# Nanobody variants against a Tissierella DUF1062 domain-containing protein

Target sequence: MGYLRKIEYKIIQKDSYKIIRNCSGCGCKATYINTRKFRVNANGKYLDIWLIYQCEKCKHTYNLSIYERIKVTDISKIEYNKFLMNDLQFALDCGKNKQLFLKNKADIDWESVDYYIIGDDMEFKQGDYITVCNSQQLKIRIDKLVANILHISRSKVKSLEKDGTIEIIYNYFEGMIEILIKGEFIGI

Starting nanobody: QLQLQESGPGLVKPSETLSLTCTVSGGSVSDRDYDWGWIRQPPGKGLEWIGHIDYSEITDYNPSLENRVTISVDTSKNQFSLKLSSVTAADTAVYYCARFEPGVKVSGHRGQGTLVTVSS

Predicted starting complex, target first:
Amino acid sequence: MGYLRKIEYKIIQKDSYKIIRNCSGCGCKATYINTRKFRVNANGKYLDIWLIYQCEKCKHTYNLSIYERIKVTDISKIEYNKFLMNDLQFALDCGKNKQLFLKNKADIDWESVDYYIIGDDMEFKQGDYITVCNSQQLKIRIDKLVANILHISRSKVKSLEKDGTIEIIYNYFEGMIEILIKGEFIGI
Amino acid sequence: QLQLQESGPGLVKPSETLSLTCTVSGGSVSDRDYDWGWIRQPPGKGLEWIGHIDYSEITDYNPSLENRVTISVDTSKNQFSLKLSSVTAADTAVYYCARFEPGVKVSGHRGQGTLVTVSS
């Protein structure tokens, strides 16, 4: 079946991930934030490199291991300089890499992840085919995202999906959300 | 009332630097609650995020462009700017400056856009 229009949206991650962990300084679970600073220790021809996270309340640090005992000759001069200089963009990007947190067994605070939605603000019609690219595979509540795009409540999203007015398909392996507008609706 | 106005050359030669300025009125680039940045729309394609900058001048760039992009702010003029180096025909697009707010579609807080053509 052909569609009337194809409309594209993209999600971009605003900030580095935050971590939830027990903070010895606070004595309770706390949120840690990316300081955008690295720690580099050299021991002979080997390097240890961390991204420094910090409790937002008491400033107690938690270092995420990026490299453990990497040979100095195995890291490019450009990358090594970015660590030494605390390159702000590089530190931000490291903090957006989910694999860093998996490696360190650090618990990402998924509820605090902020993002922007890039796309045109418009009215949708029957036959519209909407795609939302979530290339970083952020854990977003789909009903909330669709509600924001369609300018309706989250409960309305569920109602329209149940009665077949819209269809939502999420391919989490590709980070693609598809919204098919199959009937007319009034926003709220 | 927030208004954003793009300015800069509409024609740029290949390999040169594209340079645009956004003038903000009805708001402040120093506002801690917002980020300020750029998006573009190549002919016949969707919107592409370029990057943004906050009140403390911390930047975040689209990884596909980060080696060629610089965004800066001039708080004394209430302006922010885009420089995109080493342009090719693929950089031809309508460029928009925008205010970024979490969870809100950017298209509602952007300028009217300026076409930049990369051509010999």

The site centers on the target strand from Y115 to I118 and the following loop, which carries acidic D120 and D121. The binder's CDR3 loop runs along this strand, while CDR2 meets a target helix bearing Q89, L92, D93 and K96.

All structures and binding outcomes here are computed predictions, not measurements. Each design mutates the baseline, meaning the best binder so far, initially the starting nanobody.

## Design 1

Binder D60 and Y61 hydrogen-bond to target Q89, while P102 and G103 meet the central strand. What follows from D to K at position 60, Y to V at 61, P to A at 102 and G to A at 103?

The modelled interaction gets weaker, with no reliable pose. Lysine may repel target K96, D60's salt-bridge partner, but no mutation is tested alone.

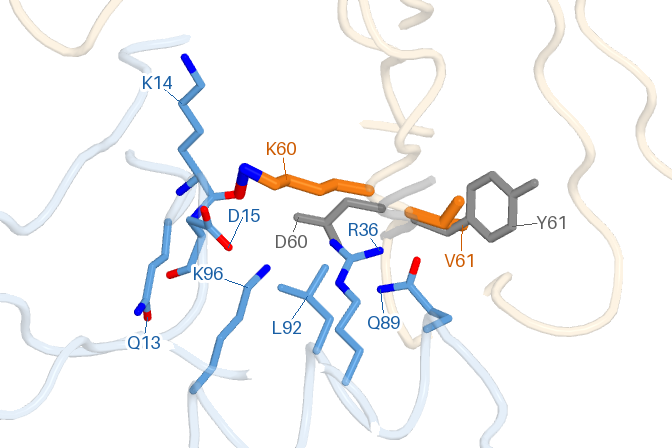
D to K at 60 and Y to V at 61 near target Q89 and K96, with old side chains gray, new ones orange and target residues blue. In every panel, a dashed line is a polar contact in that particular model; only those that persist from model to model count as bonds in the text.

## Design 2

Binder T59 in CDR2 grazes target R36, Q89 and L92. What does T to Q at position 59 do?

It is predicted to impair binding, and the binder's placement becomes uncertain. Threonine's faint contacts do not explain why.

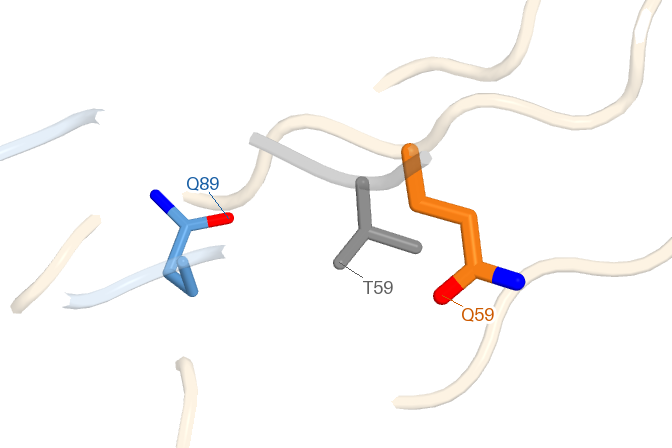
T to Q at 59, beside target Q89.

## Design 3

Binder T59 is peripheral, whereas K105 in CDR3 lies against target Y9 and I117 and salt-bridges D121. How do T to P at position 59 and K to R at 105 fare?

Predicted binding weakens, and no dependable pose emerges. Proline may distort CDR2, or arginine may fit poorly.

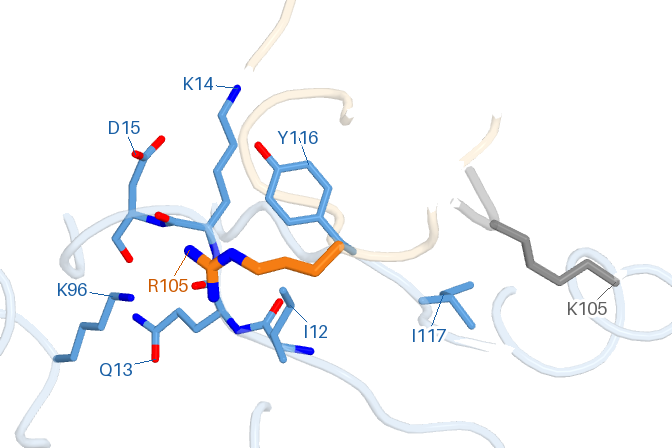
K to R at 105, overlaid on the earlier pose, with target Y116 and I117.

## Design 4

Binder V104 in CDR3 only brushes target I117. What happens with V to K at position 104?

The modelled interaction gets much stronger, making this the baseline. K104 rests against target Y115 and hydrogen-bonds to the V113 backbone, while its own backbone bonds to N148. Its longer reach and polar tip probably outweigh both the like charge of nearby target K144 and binder K105's lost salt bridge.

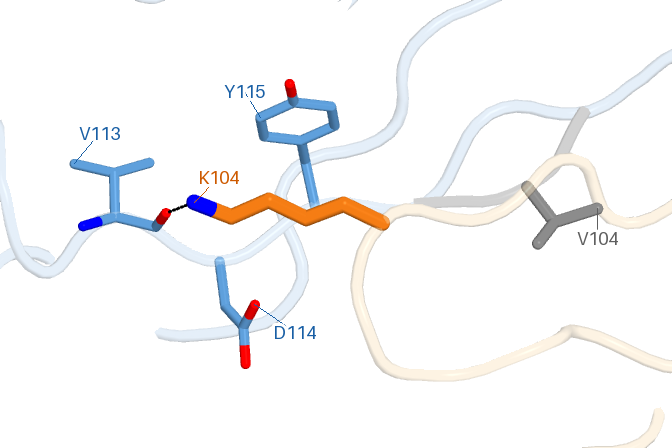
V to K at 104 near target V113 and Y115, with the old binder overlaid on the new pose.

## Design 5

Binder D60 hydrogen-bonds to target Q89, touches L92 and pairs with K96, but sits near acidic D93. How does D to L at position 60 compare?

It is predicted to impair binding severely. Leucine keeps only the L92 contact, suggesting that aspartate's polar bonds are worth more than relief from repulsion.

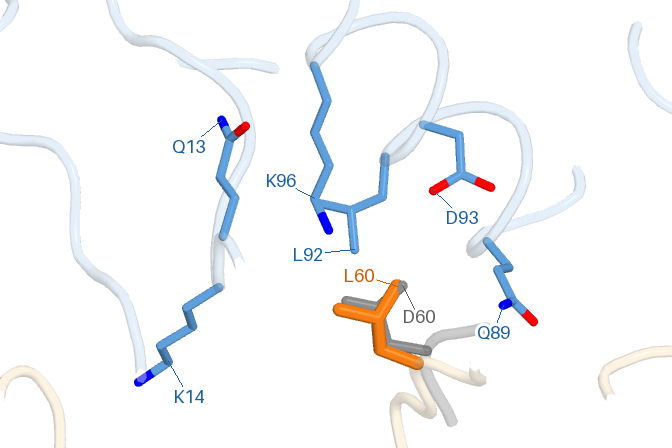
D to L at 60, among target Q89, L92, D93 and K96.

## Design 6

Binder D35 in CDR1 hydrogen-bonds to target Y116, D60 and Y61 hold the helix, and P102 skims target K14 and Y116. What comes of D to R at position 35, D to E at 60, Y to F at 61 and P to G at 102?

The modelled interaction gets far weaker, without a trustworthy pose. Charge reversal at 35 or a looser CDR3 could contribute, though the conservative mutations cannot be cleared.

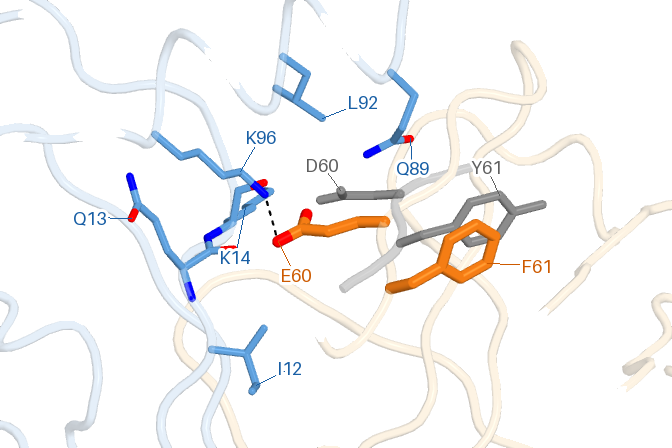
D to E at 60 and Y to F at 61, near target Q89 and K96.

## Design 7

Binder D35 and Y61 bond to target Y116 and Q89; V106 contacts target Y9, I117, D121 and I149; G108 grazes the acidic loop. What about D to I at position 35, Y to D at 61, V to I at 106 and G to E at 108?

Together they are predicted to impair binding greatly, leaving the pose unresolved. Adding carboxylates near an already acidic surface is one possible cause.

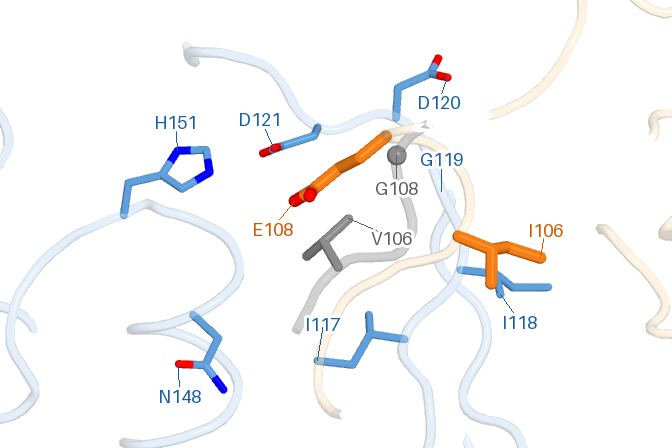
V to I at 106 and G to E at 108, overlaid on the earlier pose, with target I117, D120 and D121.

## Design 8

Binder H52 in CDR2 leans on target Y116. What is the effect of H to W at position 52?

The modelled interaction gets weaker. Tryptophan reaches target K14 as well as Y116, but framework contacts with target I118, Q89 and K82 disappear. The larger ring may nudge the binder aside, costing more than it adds.

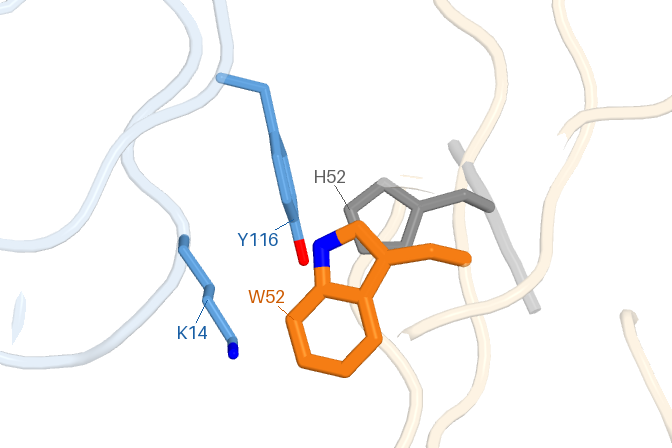
H to W at 52, beside target K14 and Y116.

## Design 9

Binder E101 lightly touches target Y116, and S107 shares a backbone hydrogen bond with target I117. How do E to Q at position 101 and S to G at 107 perform?

The pair is predicted to improve binding greatly and joins the baseline. Q101 still makes little contact, while G107 pairs backbones with target G119. Glycine's flexibility may suit this loop, and removing a negative charge may help near its acids; the effects are not separated.

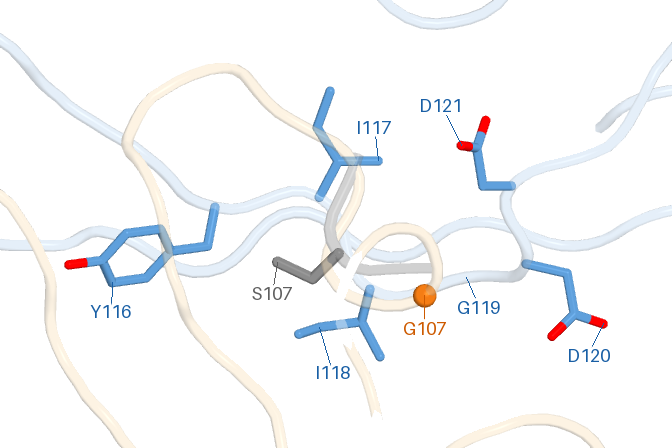
S to G at 107, along target Y116 through D121.

## Design 10

Binder I58 grazes target R36, and P102 contacts target K14, D114 and Y116. Binder K104 now pairs backbones with target I117, and K105 again salt-bridges D121. What results from I to R at position 58, P to V at 102, K to R at 104 and K to P at 105?

The modelled interaction gets stronger, so all four carry forward. R104 takes over the D121 salt bridge, P105 sits against target Y9, I117 and D121, and V102 retains D114 and Y116. R58 stays marginal. Proline may stiffen CDR3 while arginine supplies the charge, though neither is isolated.

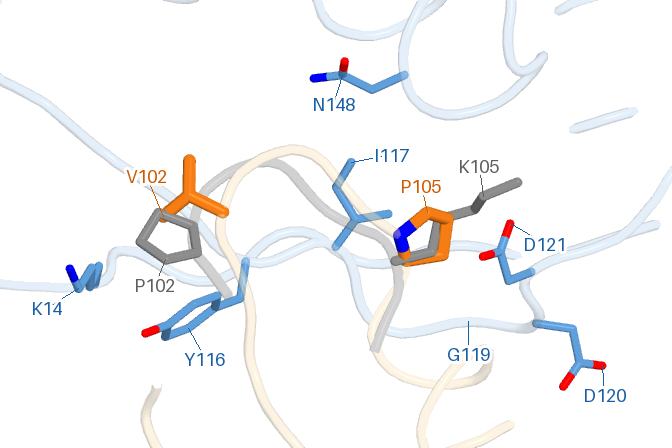
K to P at 105 and P to V at 102, with target Y116, I117 and D121.

## Design 11

Binder S28 has no lasting contact, while V102, R104 and G107 engage target Y116, D121 and G119, respectively. Where do S to P at position 28, V to P at 102, R to E at 104 and G to S at 107 lead?

They are predicted to impair binding. P102 keeps valine's partners and S107 bonds to the acidic loop, but E104 forfeits the salt bridge. That charge reversal is a plausible cause, as is losing glycine.

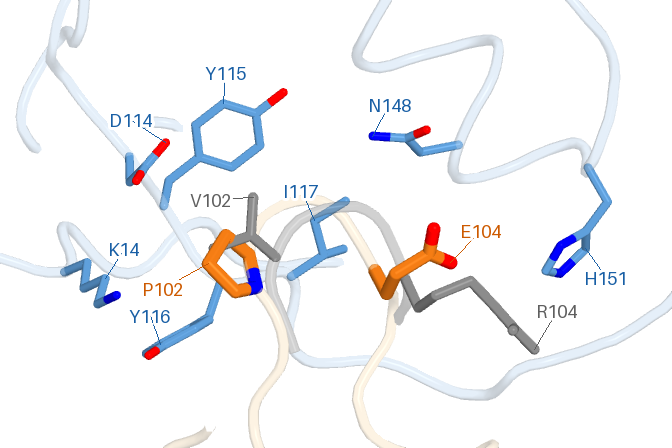
V to P at 102 and R to E at 104, near target D114, Y116 and N148.

## Design 12

Binder D35 and F100 meet target Y116, P105 lies against target Y9, and V106 pairs backbones with target I117. What happens with D to L at position 35, F to L at 100, P to I at 105 and V to Q at 106?

The modelled interaction gets much weaker, and no pose is convincing. Leucine offers neither aspartate's hydrogen bond nor an aromatic ring, so the hold on Y116 may suffer, although any of the four could contribute.

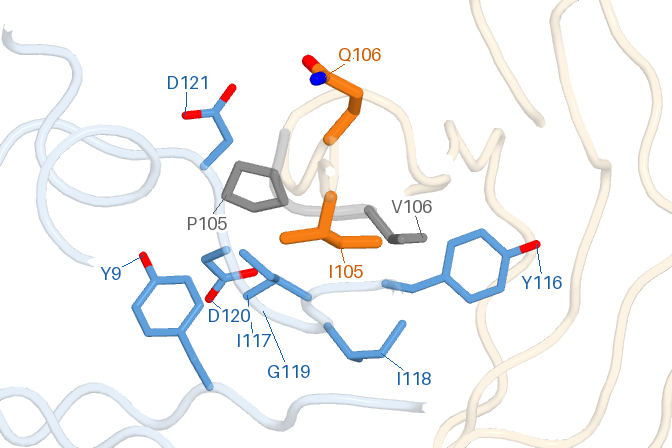
P to I at 105 and V to Q at 106, with target Y9, I117 and I118.

## Design 13

Binder D60 bonds to target Q89 and K96, and G107 to the target G119 backbone. How do D to F at position 60 and G to H at 107 compare?

Predicted binding weakens sharply. F60 contacts target K14, D15 and L92 but lacks aspartate's polar bonds. H107 hydrogen-bonds to target D121, which loses its salt bridge with binder R104. Either exchange could be costly.

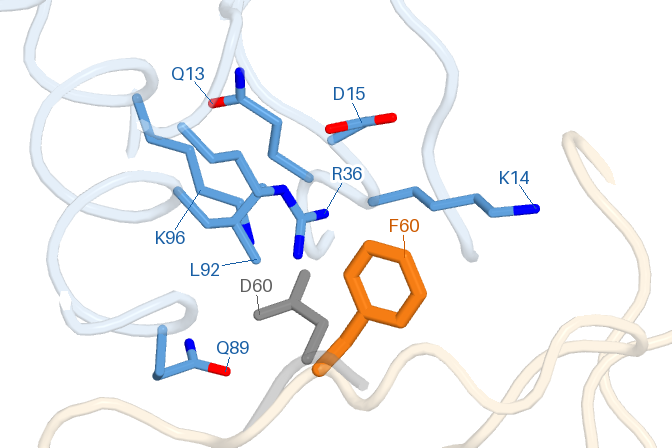
D to F at 60, among target K14, D15 and L92.

## Design 14

Binder D35 bonds to target Y116, and P105 nestles against target Y9, I117 and D121. What do D to W at position 35 and P to K at 105 bring?

The modelled interaction gets far weaker, in a different pose. W35 finds no stable partner, while K105 meets target Y115 and I117. Earlier baselines accommodate lysine at 105, so bulky tryptophan is the likelier cause.

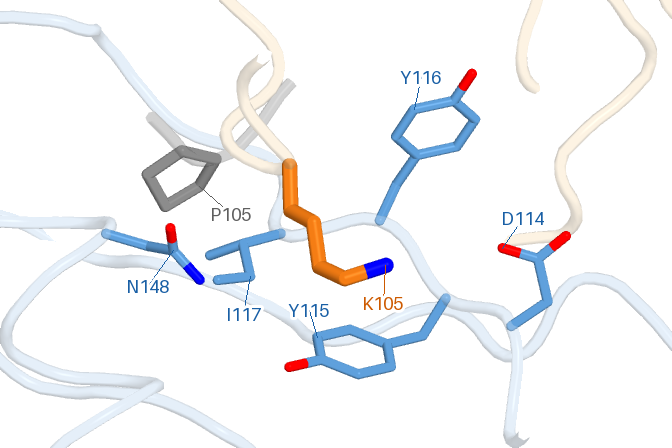
P to K at 105 near target Y115 and I117, with the old binder overlaid on the new pose.

## Design 15

Binder Q101 hardly reaches target Y116. What does Q to F at position 101 change?

It is predicted to impair binding substantially. The pose shifts, F101 contacts target H151, and binder D35 loses its hold on Y116. Accommodating the ring may pull CDR3 out of position.

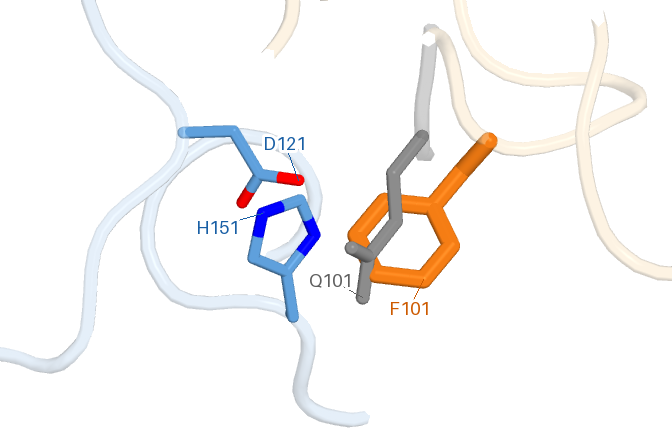
Q to F at 101 near target D121 and H151, with the old binder overlaid on the new pose.

## Design 16

Binder R58 makes glancing contact with target R36. How does R to L at position 58 fare?

The modelled interaction is essentially unchanged, and the baseline stays. Leucine only brushes target R36 and L88, suggesting that this side chain contributes little.

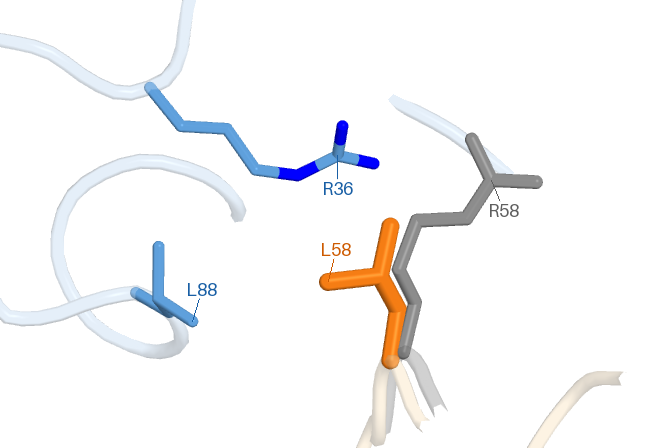
R to L at 58, beside target R36 and L88.

## What the predictions favor

The best binder overall is design 10: QLQLQESGPGLVKPSETLSLTCTVSGGSVSDRDYDWGWIRQPPGKGLEWIGHIDYSERTDYNPSLENRVTISVDTSKNQFSLKLSSVTAADTAVYYCARFQVGRPVGGHRGQGTLVTVSS

Predicted to bind far more strongly than the start, it carries R58, Q101, V102, R104, P105 and G107.

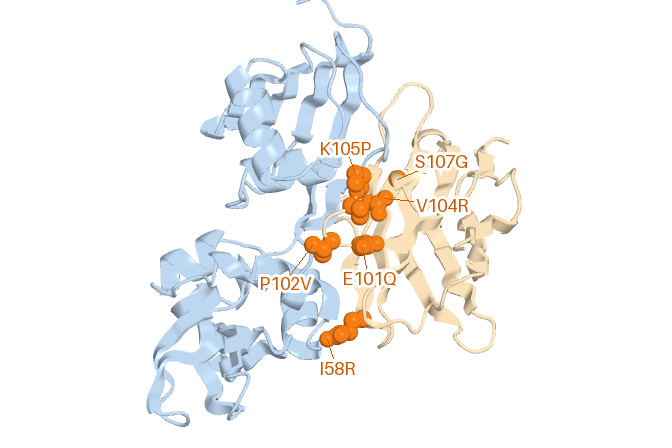
The final complex, with the target pale blue, the binder pale orange and side chains that differ from the start as orange spheres.

The predictions favor a CDR3 whose backbone, at V106 and G107, pairs with target I117 and G119. They prefer a long, positive side chain at binder position 104 and accommodate compact nonpolar ones at 102 and 105. Binder D35, H52 and F100 surround target Y116, framework W49 covers target I12 and I118, and R110 pairs with target D120. Against the helix, they favor aspartate at binder position 60.

They disfavor leucine at 60, glutamine at 59, tryptophan at 52 and phenylalanine at 101, each tested alone. Replacing binder D35 or placing an acid at 104 also looks best avoided, though that evidence comes only from combined mutations.